Computed effects of heavy-chain and light-chain mutations in an antibody Fv against a Streptomyces carrier domain

The target was a carrier domain-containing protein from Streptomyces, and the binder was an antibody Fv, a paired heavy-chain and light-chain variable region. Residues are numbered sequentially along each chain as shown.

Target sequence: MPGRTPSSPSETPSADATPAGQQLARLCELFGQSLGTPCGPRDSLFDLGGDSLTVTRLISSVHRELAAELTFQDVIDHPSPHELAQLVGGAGRPPGDSP
Starting design: VH: EVQLVQSGAEVKKPGASVKVSCKASGYDIKRSAIYWVRQAPGQGLEWIGEINPGLGYRNFNEKFKSRATLTVDTSTSTAYLELSSLRSEDTAVYYCARKSPLNYWGQGTLVTVSS VL: DIQMTQSPSSLSASVGDRVTITCKASQNIYSLLAWFQQKPGKAPKGLIRSASTLESGVPSRFSGSGSGTDFTLTISSLQPEDFATYYCQQTLSTPYTFGQGTKVEIK

Folding the sequences together gives this model.
Amino acid sequence: MPGRTPSSPSETPSADATPAGQQLARLCELFGQSLGTPCGPRDSLFDLGGDSLTVTRLISSVHRELAAELTFQDVIDHPSPHELAQLVGGAGRPPGDSP
Amino acid sequence: EVQLVQSGAEVKKPGASVKVSCKASGYDIKRSAIYWVRQAPGQGLEWIGEINPGLGYRNFNEKFKSRATLTVDTSTSTAYLELSSLRSEDTAVYYCARKSPLNYWGQGTLVTVSS
Amino acid sequence: DIQMTQSPSSLSASVGDRVTITCKASQNIYSLLAWFQQKPGKAPKGLIRSASTLESGVPSRFSGSGSGTDFTLTISSLQPEDFATYYCQQTLSTPYTFGQGTKVEIK
């Protein structure tokens, strides 16, 4: 078989080290700050007790920290850090494929 | 295992105060808001208010705002509802609950207000 | 305050029946609605969050649907243990108001 390096630990960065992984981690932090409790990448804001005020705080913090404009409906439709990250900026990901 | 365990039944006279405790175990009490709900005999559920220890805020149903005090002692993992100036219509079972997930309610505390 | 109106206030049904309970909000609450079951002498038990998401351990015969102002709880095949009172609650904004309840009685 052709000589590909089959594995190089430094060559395969973790999801946390990529620009998308860094944005996701930041969104988890902003969600947690808006909720007052830790929030994982796939946790729904509303499953953790988020309400209209939480959504308002999140929109403000995303605008301030990530320079992204969100509507209330955007958060309703994308209520987890993972879902919202895909809306805010899908840098380096192929959106037309299955998730 | 997550549990919310409330203090025992109370009998009070009109004009007195009552303080109901709600001890949380199996999780960090700062992780979720605790809210309080009451139910008069044969009646529905009435939301009283909430306290969020993580964000440090309280919200009240306006009906109770002048008479209700919500506190949390994080060192004992215990939430408290104090209701003052009691009237006979305050006779109810008082529940504490985690705001999320919906599965965690205290067992209820019957408060009876009678002359 | 957001008003939550349930209907019917009570119903009687047989084991195996499909039961439908409705809940109407006085304004758009999106999908931010919860359903609770309460048996006599017990604390309420959360069944459904966010209009349609079952809480852990809730039997699959329970389902929720709706968005905006009109919501439905369905029990697809009523069981004897489903004798209870059911409440909806809006979770959009404080005060988190409950509906007045629907009592389900088993014939």
């Amino acid at each position: 078989m052709p000589g590909r390096t089959p594995s190089s630990p430094s060559e395969t960065p973790s999801a946390d080290a990529t620009p998308a992984g860094q944005q996701l981690a930041r969104l988890c932090e902003l969600f947690g700050q808006s909720l007052g409790t830790p929030c994982g990448p796939r946790d729904s804001l509303f499953d953790l007790g988020g309400d209209s005020l939480t959504v308002t705080r999140l929109i403000s913090s995303v605008h301030r920290e990530l320079a992204a404009e969100l509507t209330f409906q955007d958060v309703i439709d994308h209520p987890s850090p993972h879902e919202l990250a895909q809306l805010v900026g899908g840098a380096g990901r192929p959106p037309g494929d299955s998730p | 295992e997550v549990q919310l365990v409330q203090s025992g039944a109370e009998v009070k006279k009109p004009g007195a105060s009552v303080k109901v405790s709600c001890k949380a175990s199996g999780y960090d009490i700062k992780r979720s808001a605790i809210y309080w709900v009451r139910q008069a005999p044969g009646q529905g559920l009435e939301w009283i208010g909430e306290i969020n220890p993580g964000l440090g805020y309280r919200n009240f149903n306006e009906k109770f705002k002048s008479r209700a005090t919500l506190t949390v002692d994080t060192s004992t993992s215990t939430a408290y509802l104090e209701l003052s100036s009691l009237r006979s219509e305050d006779t109810a079972v008082y529940y504490c609950a985690r705001k999320s997930p919906l599965n965690y309610w205290g067992q209820g505390t019957l408060v009876t207000v009678s002359s | 305050d957001i008003q939550m109106t349930q209907s019917p206030s009570s119903l009687s049904a047989s084991v195996g029946d499909r039961v439908t309970i409705t809940c109407k909000a006085s304004q758009n609450i999106y999908s931010l609605l919860a359903w609770f079951q309460q048996k006599p002498g017990k604390a309420p038990k959360g069944l459904i969050r966010s209009a349609s998401t079952l809480e852990s351990g809730v039997p699959s015969r329970f389902s929720g649907s709706g968005s905006g102002t009109d919501f439905t709880l369905t029990i697809s095949s009523l069981q004897p243990e489903d004798f209870a009172t059911y409440y909806c609650q809006q979770t959009l904004s404080t005060p988190y108001t409950f509906g007045q309840g629907t009592k389900v009685e088993i014939k």

Carrier domains hold biosynthetic intermediates on a cofactor attached to a conserved serine. The site combined helical residues (Q33, S34, L35, F46, D47, L48, S52, R57, F72, Q73 and I76) with loop residues (G36, T37, P38, D43, G49, G50 and D51). It therefore offered both greasy side chains and a cluster of acids. All structures and outcomes here were computed, and none of the effects has been tested at the bench.

In the starting model, heavy-chain L55 lay against target L35 and G36, while the side chains of heavy-chain K99 and S100 hydrogen-bonded to the backbones of target G49 and D47. Light-chain Y30 and L32 covered target F72, F46 and I76, light-chain R49 formed a salt bridge with target D47, L92 met S52 and F72, and Y96 hydrogen-bonded to D51. One feature looked unfavorable: heavy-chain E50 sat close to target D51, which carries the same charge. Each round below was compared with the working design, the best found so far.

Round 1 combined heavy-chain S100E + light-chain L92D. S100, in CDR-H3, hydrogen-bonded to the D47 backbone and touched L48; L92, in CDR-L3, shared backbone hydrogen bonds with S52 and covered F72. All told, the double variant was predicted to bind the target far more weakly, and the working design stayed as it was. No reliable placement emerged for either new side chain. Both mutations added negative charge near target acids, a plausible cause, though their effects cannot be separated.

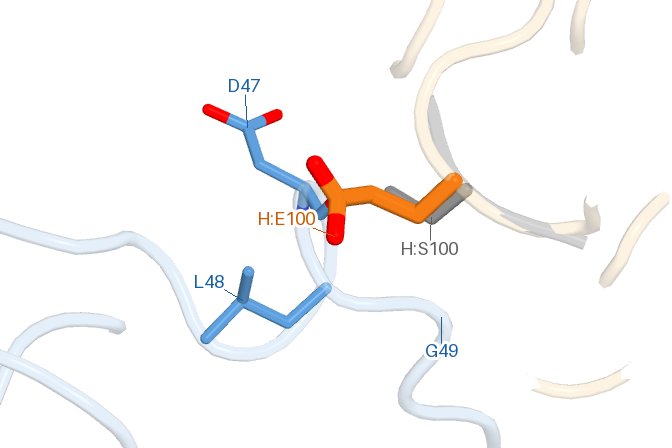
Heavy-chain S100E laid onto the earlier pose, old side chain gray and new one orange, with target D47, L48 and G49 in blue. Each close-up shows one of several predicted models, with close polar atoms joined by dashes; the discussion ignores those that don't recur across predictions.

Round 2 tested light-chain T94V in CDR-L3, where T94 made only marginal contact with target D51. Against the working design, T94V was predicted to lose on binding, and it was not kept. V94 had no lasting contact with the target, even though heavy-chain K99 gained a salt bridge with D51. Valine is about threonine's size but lacks its hydroxyl, so lost polarity beside an acid may have contributed.

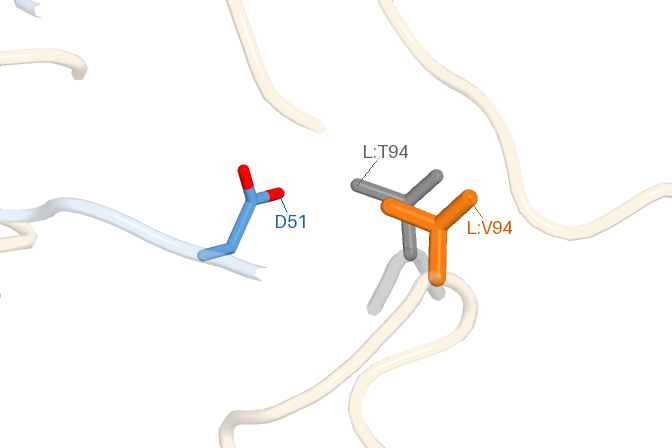
Light-chain T94V with target D51.

Round 3 paired heavy-chain R31D + light-chain L92F. R31, in CDR-H1, only grazed target T37 and P38; L92 held its backbone bonds to S52 and its contact with F72. The pair was predicted to improve affinity for the target, and both mutations entered the working design. D31 now made a hydrogen bond to T37 through its own backbone, while F92 kept every contact L92 had made. A larger aromatic surface facing F72 may have helped, but the pair does not show which mutation mattered.

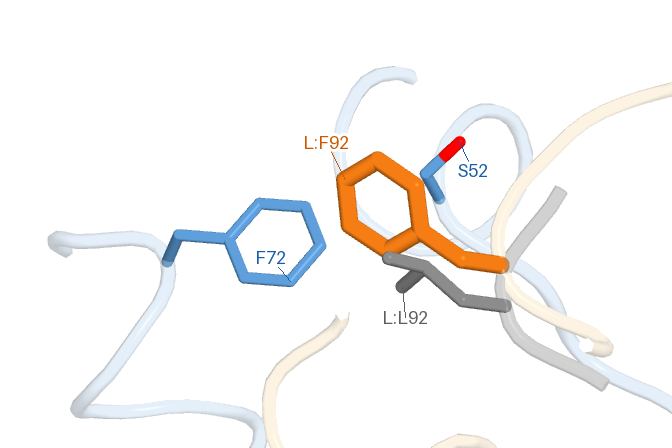
Light-chain L92F with target S52 and F72.

Round 4 tested light-chain L32A in CDR-L1, where L32 rested against target F46 and I76. L32A, when placed in the working design, was predicted to shift binding strongly in the unfavorable direction, and it was dropped. The model gave no dependable position for A32. Alanine's much smaller side chain probably left the greasy surface poorly filled.

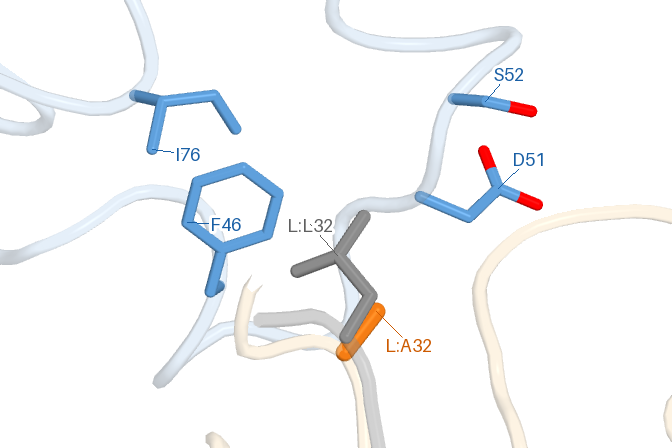
Light-chain L32A with target F46, D51, S52 and I76.

Round 5 tested heavy-chain N52H in CDR-H2, where N52 had slight contact with target L35. The variant was scored against the working design, and its predicted binding was judged about equivalent; N52 was retained. H52 instead settled against G36. One modest contact seems to have replaced another, which would fit the lack of a clear change.

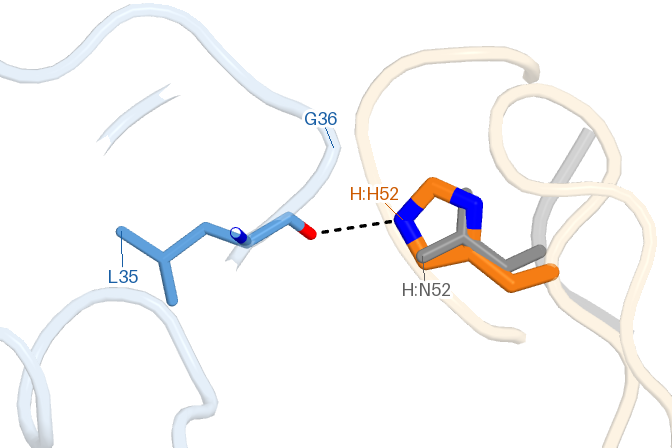
Heavy-chain N52H with target L35 and G36.

Round 6 combined light-chain Y30N + F92L. Y30, in CDR-L1, covered target F72, Q73 and I76, and F92 spanned S52 and F72. The effect of the pair on predicted binding was strongly negative, so neither was kept. Neither new residue could be placed with confidence. Both mutations removed an aromatic ring near F72, a likely weakness, but the round cannot divide the loss between them.

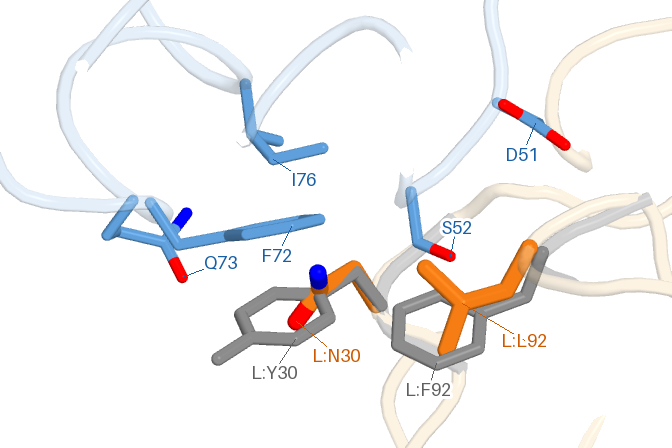
Light-chain Y30N and F92L laid onto the earlier pose, with target D51, S52, F72, Q73 and I76.

Round 7 combined light-chain Y30W + L32W, at neighboring positions that together covered target F46, F72, Q73 and I76. All told, the double variant was predicted to bind the target much more weakly, and the working design was unchanged. Neither tryptophan had a trustworthy placement. Two bulkier side chains may have been too much for this surface, though neither was tested alone.

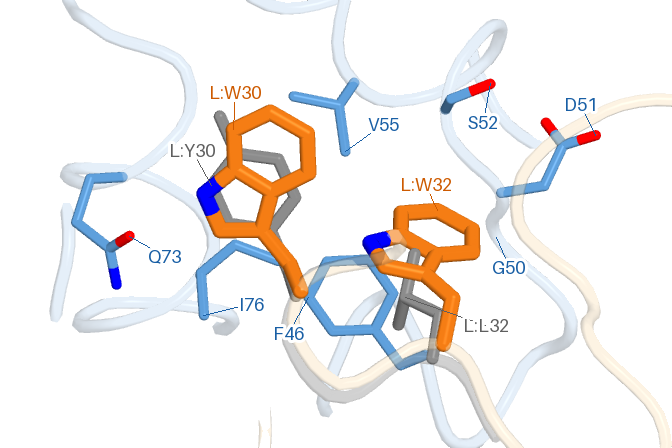
Light-chain Y30W and L32W laid onto the earlier pose, with target F46, G50, D51, S52, V55, Q73 and I76.

Round 8 tested light-chain Y30L alone, at the position touching F72, Q73 and I76. Against the working design, Y30L was predicted to lose on binding by a large margin, and Y30 stayed. L30 still reached F72 and I76 but not Q73, and light-chain L32 lost its contact with I76. The heavy-chain N52 side chain gained a hydrogen bond to the L35 backbone, without rescuing the prediction. Leucine is greasy but has neither tyrosine's ring nor its hydroxyl, a likely shortfall.

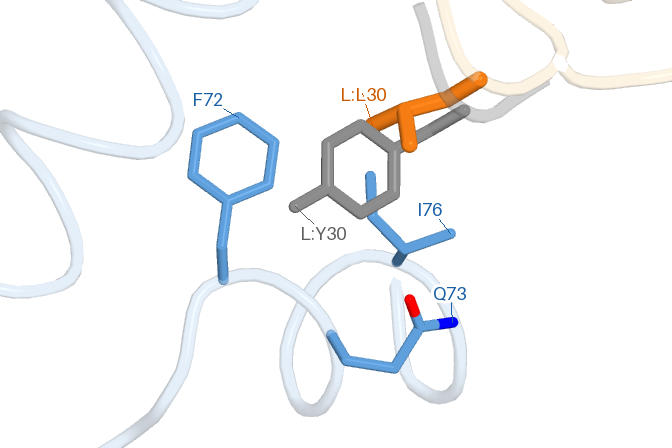
Light-chain Y30L with target F72, Q73 and I76.

Round 9 tested light-chain R49L. R49, a framework residue, lay against target D47 and formed a salt bridge with it. The mutation was predicted to weaken affinity for the target severely, and it was rejected. L49 had no well-supported position. Leucine cannot supply the positive charge that had paired with D47, which probably accounts for much of the loss.

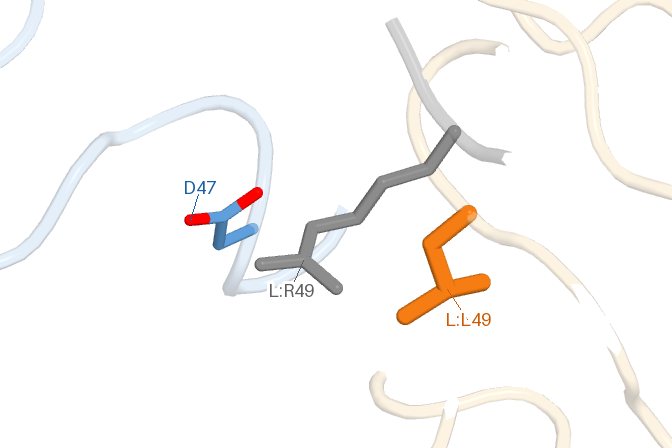
Light-chain R49L with target D47.

Round 10 tested light-chain R49Y, again replacing the partner of target D47. R49Y, when placed in the working design, was predicted to shift binding heavily in the unfavorable direction, and R49 remained. Y49 held no stable target contact, the modelled pose moved, and heavy-chain S100 lost its contact with L48. Tyrosine is large and polar but uncharged, so the missing charge is again the likeliest reason.

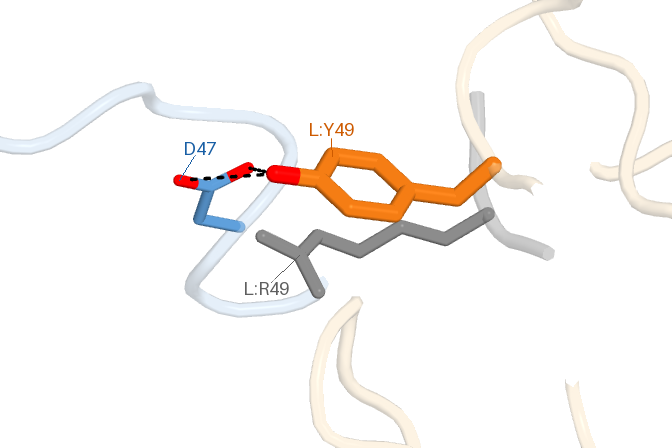
Light-chain R49Y with target D47.

Round 11 tested light-chain F92N, at the position bonded to S52 through its backbone and resting against S52 and F72. The variant was scored against the working design, and its predicted binding was judged far worse; F92 stayed. N92 preserved the backbone bonds to S52 but lost the side-chain packing on S52 and F72. A small polar side chain is probably a poor match for F72, and the backbone bonds alone did not compensate.

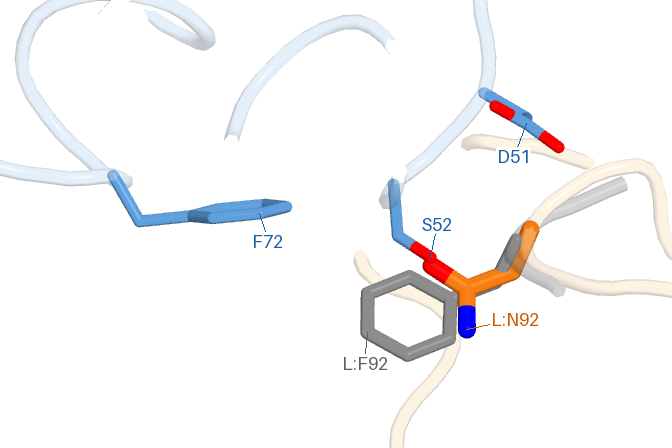
Light-chain F92N with target D51, S52 and F72.

Round 12 tested light-chain R49G, which removed the side chain engaging target D47. The effect of R49G on predicted binding was strongly negative, and the working design did not change. G49 could not be placed confidently. Glycine offers neither charge nor side-chain reach, in keeping with an inferred need for a positive partner to D47.

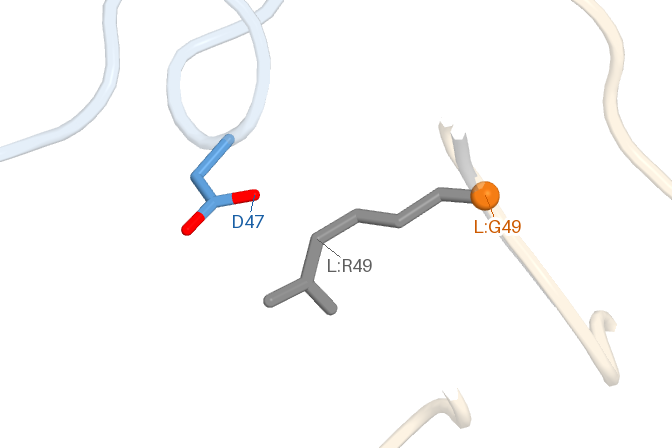
Light-chain R49G laid onto the earlier pose, with target D47.

Round 13 tested light-chain Y30N alone, where Y30 covered F72, Q73 and I76. All told, the variant was predicted to bind the target far more weakly, and it was set aside. N30 kept contact with F72 and I76 but lost Q73. Asparagine is smaller, polar and not aromatic, so it probably covered the greasy patch less well.

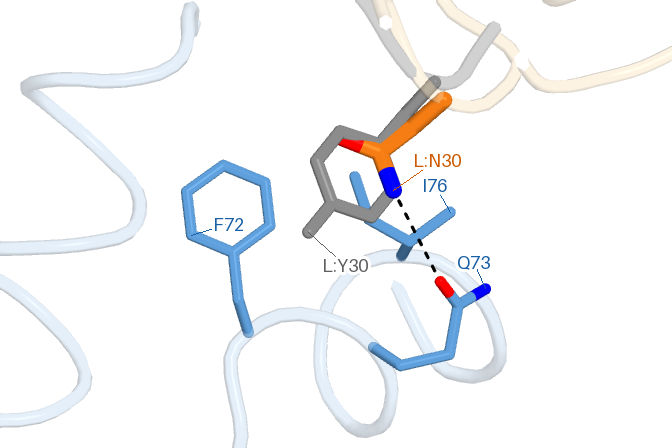
Light-chain Y30N with target F72, Q73 and I76.

Round 14 tested heavy-chain P101R in CDR-H3, where P101 had no lasting target contact. Against the working design, P101R was predicted to win on binding, and it was carried forward. R101 formed a salt bridge with target D43 and a backbone-to-backbone hydrogen bond with D47, while the S100 side chain gave up its bond to the D47 backbone. The new pairing of opposite charges probably outweighed that loss.

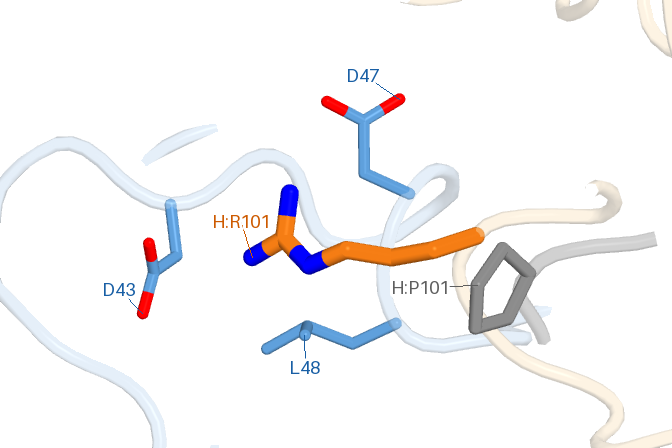
Heavy-chain P101R with target D43, D47 and L48.

Round 15 tested light-chain Y30P, at the residue lying over F72, Q73 and I76. The mutation was predicted to weaken affinity for the target severely, and Y30 was kept. P30 had no convincing placement. Proline lacks the aromatic ring and hydroxyl of tyrosine, which may explain the drop.

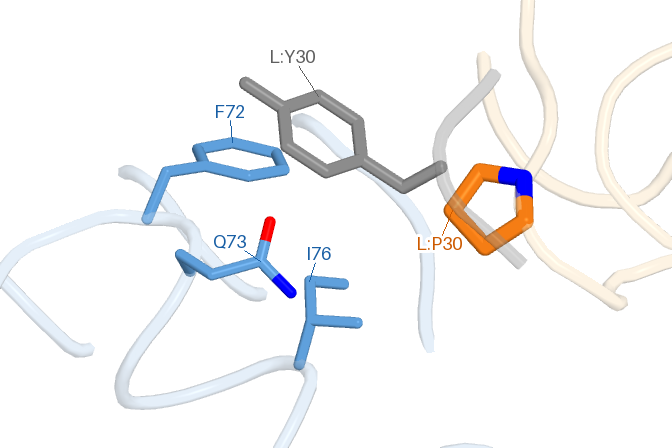
Light-chain Y30P with target F72, Q73 and I76.

Round 16 tested heavy-chain Y57T in CDR-H2, where Y57 brushed target R57. Y57T, when placed in the working design, was predicted to shift binding favorably, and it was adopted. T57 itself made no lasting target contact, but heavy-chain R101 gained one with L48. The contacts do not fully explain the gain.

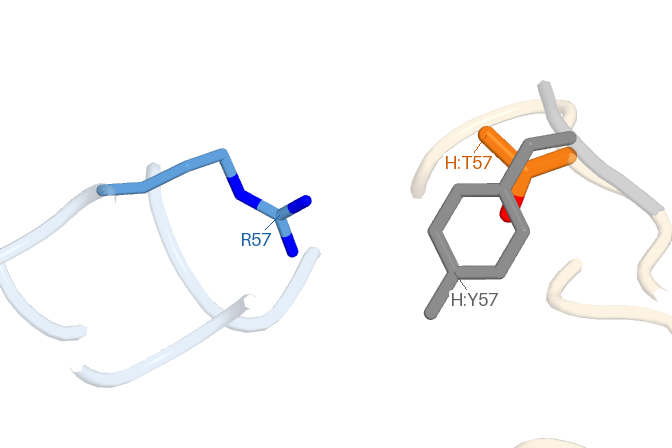
Heavy-chain Y57T with target R57.

Round 17 combined heavy-chain G54H + light-chain Y30L. G54, in CDR-H2, touched target G36 lightly, and Y30 covered F72, Q73 and I76. The variant was scored against the working design, and its predicted binding was judged far worse; neither mutation was kept. H54 rested on G36 and L30 on F72 and I76, but heavy-chain L55 lost L35, light-chain L32 lost I76 and F92 lost F72. Y30L had already done badly alone, so the share due to G54H is unknown.

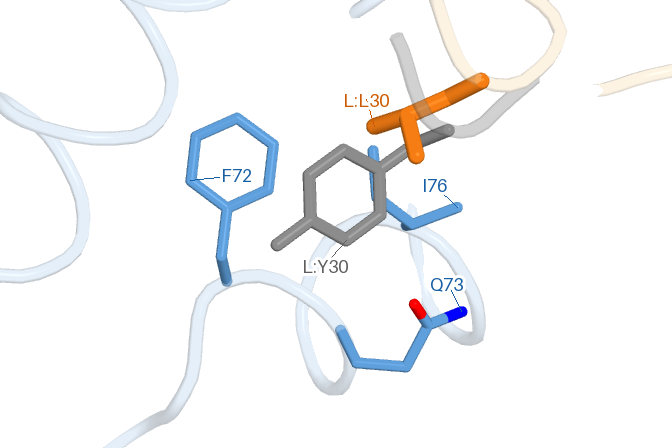
Light-chain Y30L with target F72, Q73 and I76.

Round 18 combined heavy-chain G54Y + light-chain L32I. G54 touched G36 lightly, and L32 covered F46 and I76. The effect of the pair on predicted binding was strongly negative, and both were discarded. Y54 lay on G36 and I32 kept both of L32's contacts, but heavy-chain L55 lost L35. That lost greasy contact may have contributed, though the two mutations were not separated.

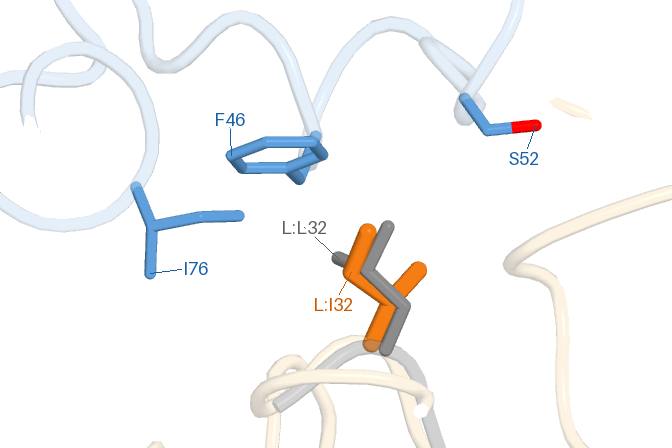
Light-chain L32I with target F46, S52 and I76.

The best design overall was therefore the one reached in round 16, carrying heavy-chain R31D, Y57T and P101R with light-chain L92F. It was predicted to bind far better than the starting design, with a confidently modelled interface.

Final design: VH: EVQLVQSGAEVKKPGASVKVSCKASGYDIKDSAIYWVRQAPGQGLEWIGEINPGLGTRNFNEKFKSRATLTVDTSTSTAYLELSSLRSEDTAVYYCARKSRLNYWGQGTLVTVSS VL: DIQMTQSPSSLSASVGDRVTITCKASQNIYSLLAWFQQKPGKAPKGLIRSASTLESGVPSRFSGSGSGTDFTLTISSLQPEDFATYYCQQTFSTPYTFGQGTKVEIK

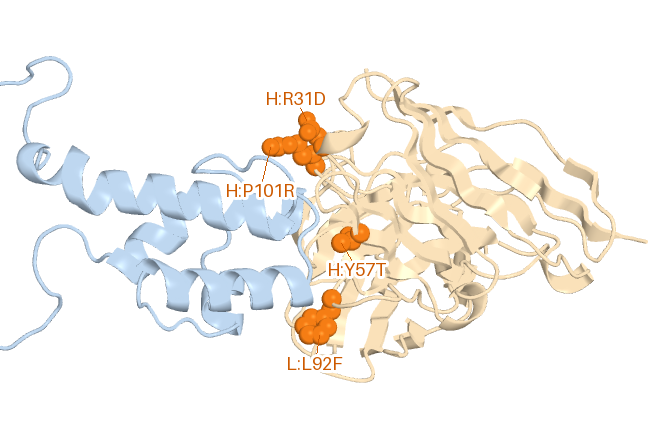
The whole final complex, target pale blue and binder pale orange, with side chains that differ from the start as orange spheres.

The predictions favor a binder that meets this target's acids with positive charge and its greasy helical patch with well-fitted hydrophobic and aromatic side chains. Light-chain position 49 should be arginine, facing D47: leucine, tyrosine and glycine were all predicted to be far worse. Arginine at heavy-chain 101, reaching D43, was favored over proline. Acidic side chains near these target residues look risky, although S100E and L92D were tried only together.

On the greasy side, light-chain position 30 favored tyrosine over F72, Q73 and I76; leucine, asparagine and proline each failed alone, while tryptophan was tried only alongside L32W. Position 32 favored leucine against F46 and I76. Alanine was clearly too little, whereas isoleucine and tryptophan were tested only in pairs. At position 92, phenylalanine suited F72 and asparagine did not; its advantage over leucine is less certain because L92F arrived with R31D. Threonine at light-chain 94 was preferred to valine.

The heavy chain adds L55 against L35 and G36, K99 at G49, and a backbone bond from D31 to T37. Position 52 tolerated asparagine or histidine, and threonine was favored at 57 for reasons the contacts leave unclear. Bulk at position 54 deserves caution, since both larger residues appeared in failed pairs that also cost L55 its contact with L35, but neither was tested alone.